Biochemist: A phenylalanine sits on a helix at the site facing this 84-residue minibinder. The target is a polymerase nucleotidyl transferase domain-containing protein from Desulfuromonadales.

The target sequence is: MPLSAGDRALALELKERLAGLGELVEFRVFGPRLRGDEARDMDVWAVFATVDGTLQMQVDAACIAVGFENGVTLCPLISSQNEASSPDAPPIVQKIRSEGVQI

The starting binder is: NKKKKLTREEVIEKAKRFHKDLLEAQKRRKKRAEEDYKEAIKQGGSPRLPYQAMLKKLEDLEIIFKDVFKEVLEEKEEELKNAN

Predicted starting complex, target first:
Amino acid sequence: MPLSAGDRALALELKERLAGLGELVEFRVFGPRLRGDEARDMDVWAVFATVDGTLQMQVDAACIAVGFENGVTLCPLISSQNEASSPDAPPIVQKIRSEGVQI
Amino acid sequence: NKKKKLTREEVIEKAKRFHKDLLEAQKRRKKRAEEDYKEAIKQGGSPRLPYQAMLKKLEDLEIIFKDVFKEVLEEKEEELKNAN
């Protein structure tokens, strides 16, 4: 199911904020907004070239800040590029790559 | 670009509501993660890092929220000084 224009704009705003934190190589929306379930939550998946604890905190902070401004709970899941491309990637990562909307 | 201007007290009240929203959202994320894990096991998937283990702990989110909100208030106080 395609994202609404408003949801796509919000996702782009978040993507731009995250691209300032590290080398963002892939960004997708998945979960509730694609199924029309919970309107308050937007699940996003962000793949960075590398991930450390500082980046994880910065991503969570950006989601809270952007979400606060927009009245939407932005729920991030992040992966390193190596983790995302691994044959051992968690099942949720595989599902996001098959069903998630690339932004 | 003119944006809606909130008083300091309105920002605090909005933040309290959003904090509650974040706690409720974390509960929904955990539920979604549990459902995804059950589906993966039912399909015979190999043990992998489960979605639940990828989620931030609530205690860590509380710390991050407090830090973000402190910055939001500081920006609001600066805006009010510049509006005078």

Structural biologist: Every structure and outcome here is a computed prediction, untested by experiment.

Biochemist: True or false: mutating binder Lys3 to Leu and Ala15 to Gly changes binding very little.

Structural biologist: False; predicted binding improves, making this variant the running best. Leu3, in a loop, reaches target Glu69, where lysine has no steady contact. Gly15, in the first helix, gives up most of alanine's contact with target Phe68. Neither mutation can take sole credit.

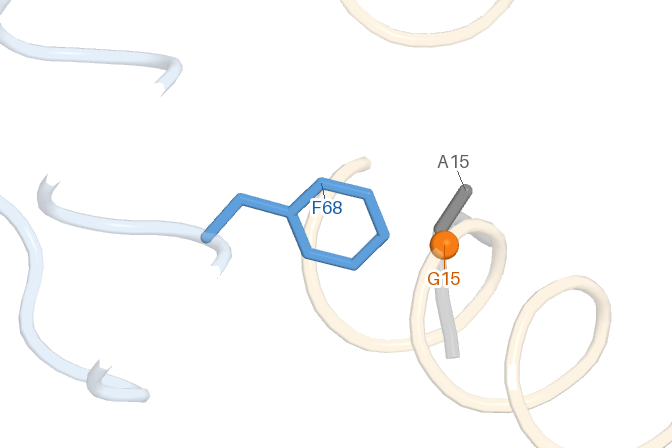
Ala15 to Gly beside target Phe68, with the old side chain gray, the new orange and the target blue. Here and below, any dashes link polar atoms that lie close in one sampled model; the discussion ignores those that don't recur across predictions.

Biochemist: Is binding lost with Met54 to Lys?

Structural biologist: No, it's predicted to be preserved, and the running best stands. Lysine keeps this second-helix position against target Leu77, adding a hydrogen bond to the Ile78 backbone and a salt bridge to Glu83. Contacts lost along the binder's first helix may offset those gains.

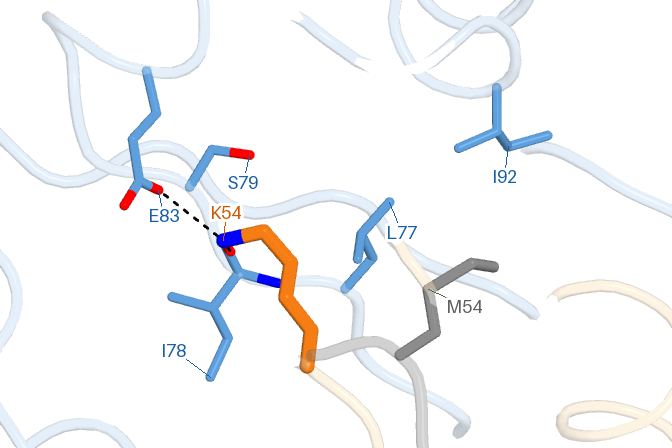
Met54 to Lys, with target Leu77, Ile78 and Glu83.

Biochemist: Is Lys14 to Leu with Lys56 to Asp bad news?

Structural biologist: Yes, modelled binding weakens, so neither is kept. Leu14, in the first helix, still touches target Phe68 but cannot hydrogen-bond to its backbone as lysine does. Loop residue 56 loses its salt bridge to target Asp60 and now shares that residue's negative charge. Either mutation could be responsible.

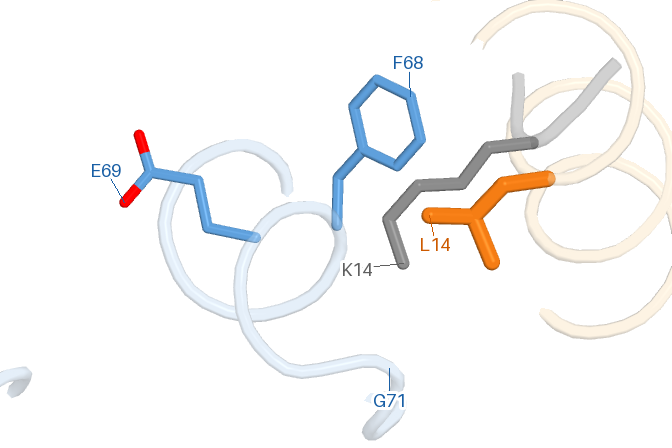
Lys14 to Leu, with target Phe68, Glu69 and Gly71.

Biochemist: True or false: Arg28 to Leu with Asp36 to Ala makes little difference.

Structural biologist: False; predicted binding deteriorates sharply. Both first-helix positions let go: Arg28's salt bridge to target Asp41 disappears, as does Asp36's contact with target Ile92. The shorter, uncharged replacements find no steady partners.

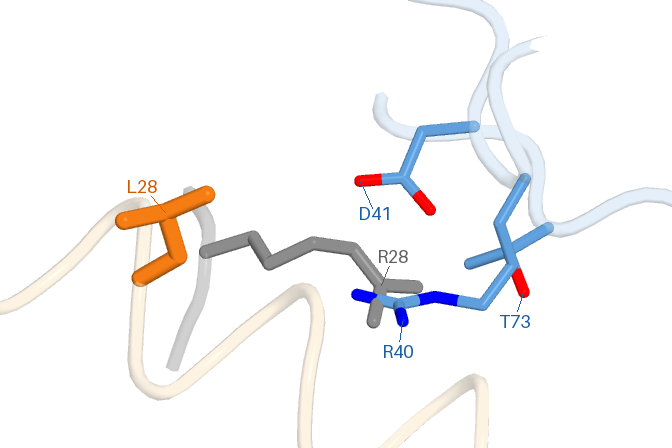
Arg28 to Leu, with target Arg40, Asp41 and Thr73.

Biochemist: Is binding lost with Lys14 to Met?

Structural biologist: No, it holds in the model, though the running best keeps lysine. Methionine gives up the hydrogen bond to target Phe68 but still lies against that residue, suggesting the bond is dispensable.

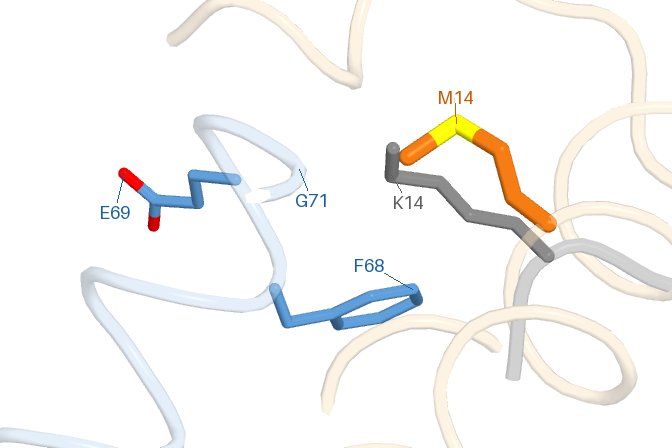
Lys14 to Met, with target Phe68, Glu69 and Gly71.

Biochemist: Is Phe18 to Arg bad news?

Structural biologist: Neither good nor bad, by prediction, so Phe18 stays. From the first helix, its ring covers target Gly67, Phe68, Val72 and Thr73. Arginine touches target Phe68 and Gly71 and hydrogen-bonds to Thr73, perhaps compensating for the missing ring.

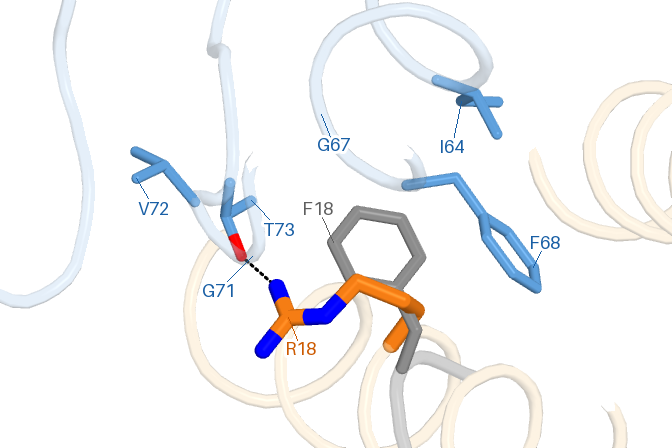
Phe18 to Arg, with target Gly67, Phe68, Gly71, Val72 and Thr73.

Biochemist: True or false: Lys14 to Gly hardly changes binding.

Structural biologist: False; computed binding deteriorates. Glycine loses both the hydrogen bond and most of the packing against target Phe68. Since methionine is tolerated, a side chain long enough to reach that residue seems to be what matters, although glycine may also loosen the helix.

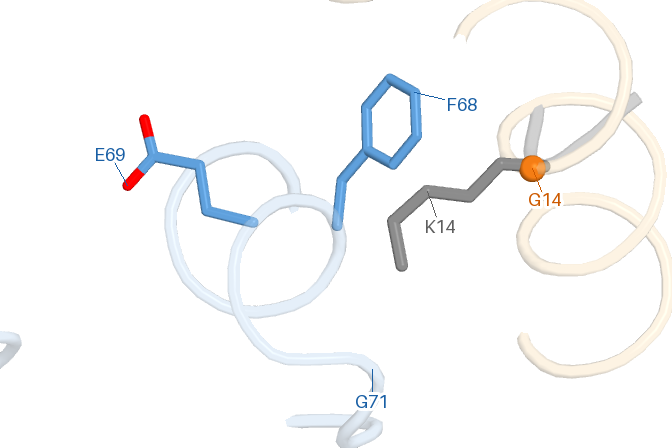
Lys14 to Gly, with target Phe68, Glu69 and Gly71.

Biochemist: Is binding lost with Leu3 to Ile?

Structural biologist: No, a gain is predicted, and this becomes the running best. Leucine touches target Glu69; isoleucine also reaches Phe68 and adds a backbone hydrogen bond to Glu69. Branching nearer the backbone may position the loop better. Farther away, binder Arg48 gains a hydrogen bond to target Ile78 and a salt bridge to Glu83, which may contribute.

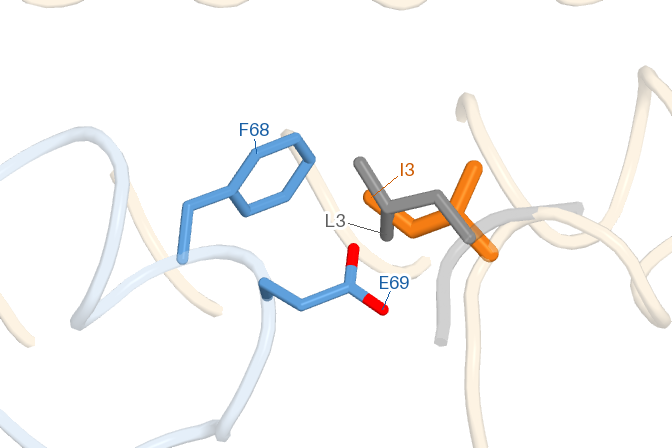
Leu3 to Ile, with target Phe68 and Glu69.

Biochemist: Is Asp21 to Trp with Arg29 to Tyr bad news?

Structural biologist: Yes, predicted binding falls, and the binder sits differently. In the first helix, Asp21 only grazes target Arg40 and Thr73, whereas tryptophan lies against target Ile64, Gly67 and Phe68. Position 29 moves from target Cys75 and Leu77 to Thr73, Leu74 and Cys75. The bulky rings may not fit the previous arrangement.

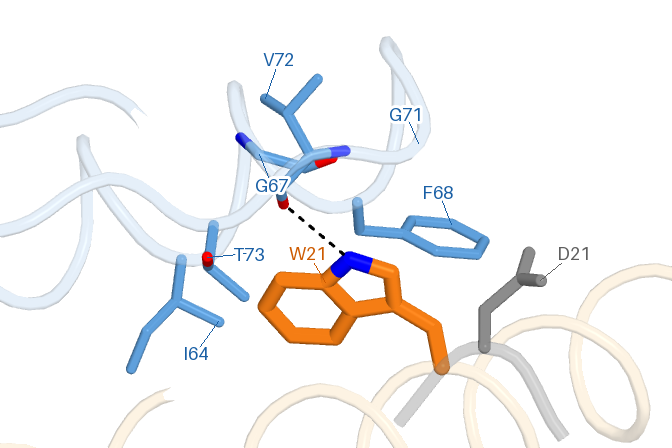
Asp21 to Trp near target Ile64, Gly67, Phe68 and Val72, with the old binder overlaid on the new pose.

Biochemist: True or false: Leu49 to Val with Gln52 to Arg leaves binding much the same.

Structural biologist: False; modelled binding drops steeply. In the second helix, Leu49 nestles against the target's hydrophobic Leu77, Pro90 and Ile92, while Gln52 hydrogen-bonds to the backbone of target Ile78. Neither replacement keeps a steady contact; valine may be too short and arginine too long.

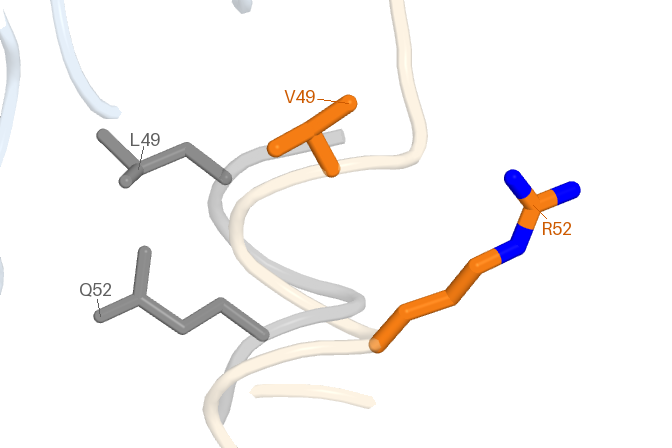
Leu49 to Val and Gln52 to Arg, with the old binder overlaid on the new pose.

Biochemist: Is binding lost with Gly45 to Met and Lys56 to His?

Structural biologist: Yes, a large decline is predicted. Both sit in loops. Met45 rests on target Pro91, which glycine only brushes, while His56 replaces the salt bridge to target Asp60 with a hydrogen bond. Losing either the charge or glycine's backbone freedom could be costly.

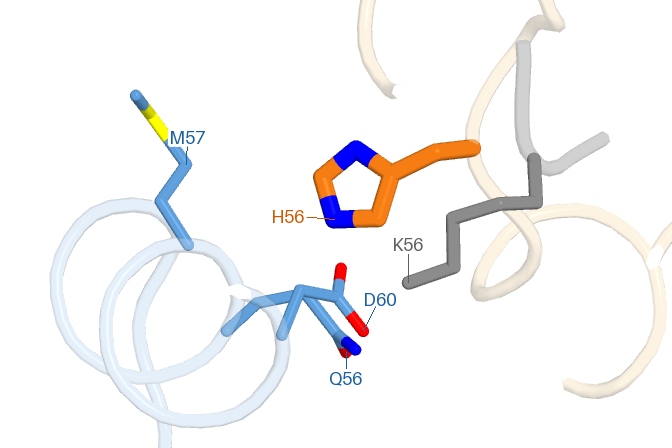
Lys56 to His, with target Gln56, Met57 and Asp60.

Biochemist: Is Arg29 to Glu with Leu49 to Pro bad news?

Structural biologist: Yes, very bad for predicted binding. Glu29 keeps arginine's contact with target Cys75 but loses Leu77. Pro49 leaves the hydrophobic patch that leucine covers, and may distort its own helix.

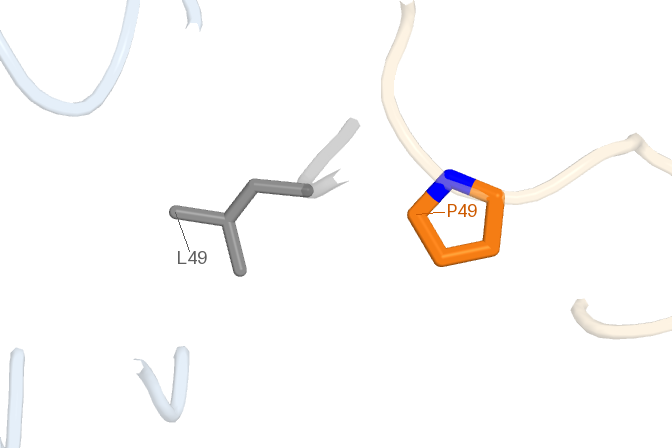
Leu49 to Pro, with the old binder overlaid on the new pose.

Biochemist: True or false: Ile3 to Leu with Val68 to Ile changes little.

Structural biologist: False; computed binding worsens. Leu3 still touches target Phe68 and Glu69 but lacks the backbone hydrogen bond. In the third helix, Ile68 adds target Ala61 to valine's contacts with Ile64 and Ala65. The earlier comparison makes the return to leucine a suspect, but Ile68's own effect is unknown.

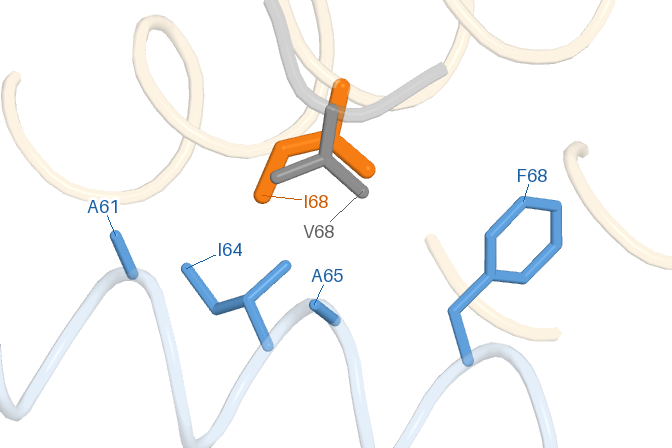
Val68 to Ile, with target Ala61, Ile64, Ala65 and Phe68.

Biochemist: Is binding lost on mutating the binder's Ile64 to Val?

Structural biologist: Yes, it's expected to decline. Both side chains reach from the third helix to target Asp60, Ala61 and Ile64, so the local contacts don't explain it. Binder Arg48 does lose its bonds to target Ile78 and Glu83, possibly through a small shift in seating.

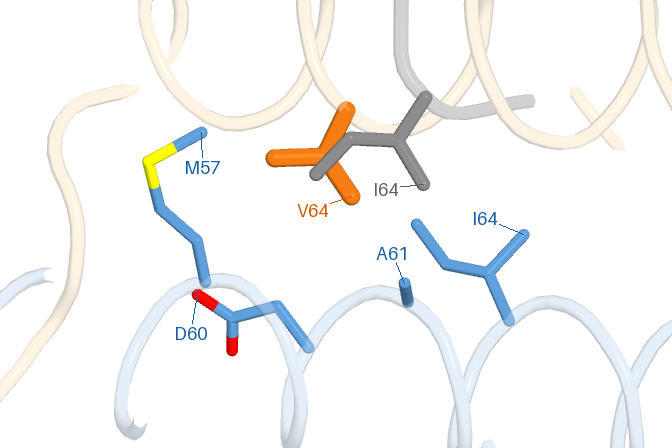
Binder Ile64 to Val, with target Met57, Asp60, Ala61 and Ile64.

Biochemist: Is Arg29 to Asn with Leu49 to Ser bad news?

Structural biologist: Yes, predicted binding is far weaker. Asn29 loses target Leu77 and scarcely reaches Cys75; small, polar Ser49 merely grazes target Pro90. All three Leu49 replacements give up hydrophobic packing, which suggests it matters, but each comes with another mutation.

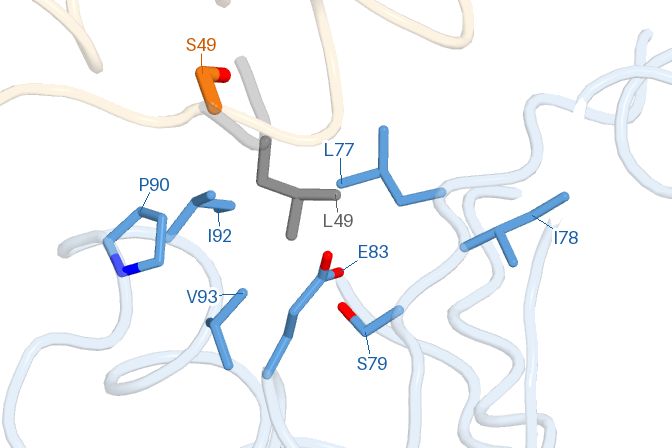
Leu49 to Ser, with target Leu77, Pro90 and Ile92.

Biochemist: True or false: Pro50 to Leu has little effect.

Structural biologist: False; modelled binding deteriorates greatly. Proline only brushes target Ile92 and leucine has no steady contact, so direct packing explains little. Proline's rigid ring may help set the second helix and its neighbor Leu49 in place.

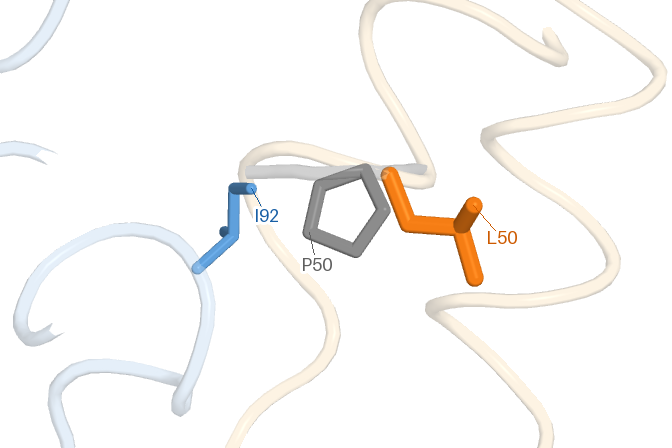
Pro50 to Leu, with target Ile92.

Biochemist: Is binding lost with Val11 to Ile?

Structural biologist: Yes, it declines in the prediction. Either residue at this first-helix position hardly meets target Phe68. The extra bulk may act indirectly, since binder Ile3 and Arg48 lose hydrogen bonds to the target.

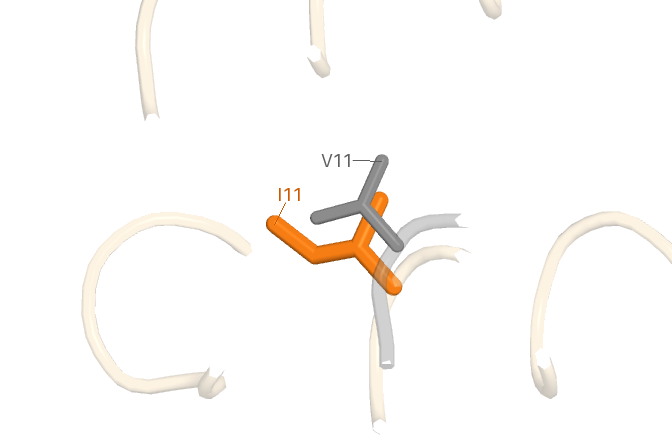
Val11 to Ile in the binder.

Biochemist: Is Leu61 to Gln bad news?

Structural biologist: Yes, computed binding is much worse. Leucine, in the third helix, rests against target Asp60; glutamine only skims target Asp60 and Ile64. A polar group may unsettle the binder's packing here, as the distant salt bridge from binder Arg32 to target Asp41 also disappears.

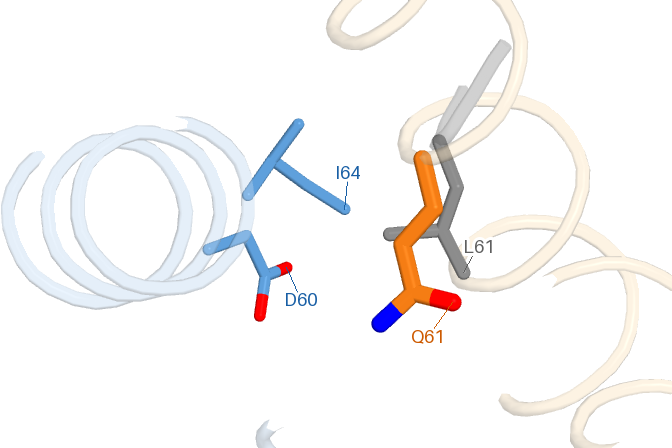
Leu61 to Gln, with target Asp60 and Ile64.

Biochemist: Which design is best overall?

Structural biologist: The one carrying just Lys3 to Ile and Ala15 to Gly, predicted to bind far better than the start, with a confidently modelled interface.

Its sequence is: NKIKKLTREEVIEKGKRFHKDLLEAQKRRKKRAEEDYKEAIKQGGSPRLPYQAMLKKLEDLEIIFKDVFKEVLEEKEEELKNAN

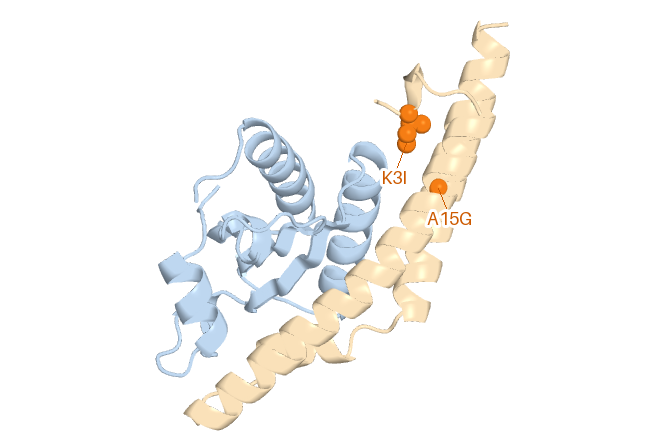
The final complex, target pale blue and binder pale orange, with the mutations at positions 3 and 15 as orange spheres.

Biochemist: What does this target want from a binder?

Structural biologist: The predictions favor surrounding target Phe68 with isoleucine at binder position 3, a long side chain such as lysine or methionine at 14, and phenylalanine or arginine at 18. Along the same target helix, they favor the binder's hydrophobic Leu61 and Ile64.

Paired mutations suggest, less firmly, keeping binder Leu49 on target Leu77, Pro90 and Ile92, binder Arg29 and Gln52 along the target strand from Cys75 to Ile78, and positive charges at binder positions 28 and 56 opposite target Asp41 and Asp60.

The models disfavor glycine at binder position 14, glutamine at 61, large aromatics at 21 and 29 together, and leucine in place of Pro50. Even a methyl group added at 11 or removed at 64 costs predicted binding, so neither a conservative mutation nor a position with little target contact should be assumed safe.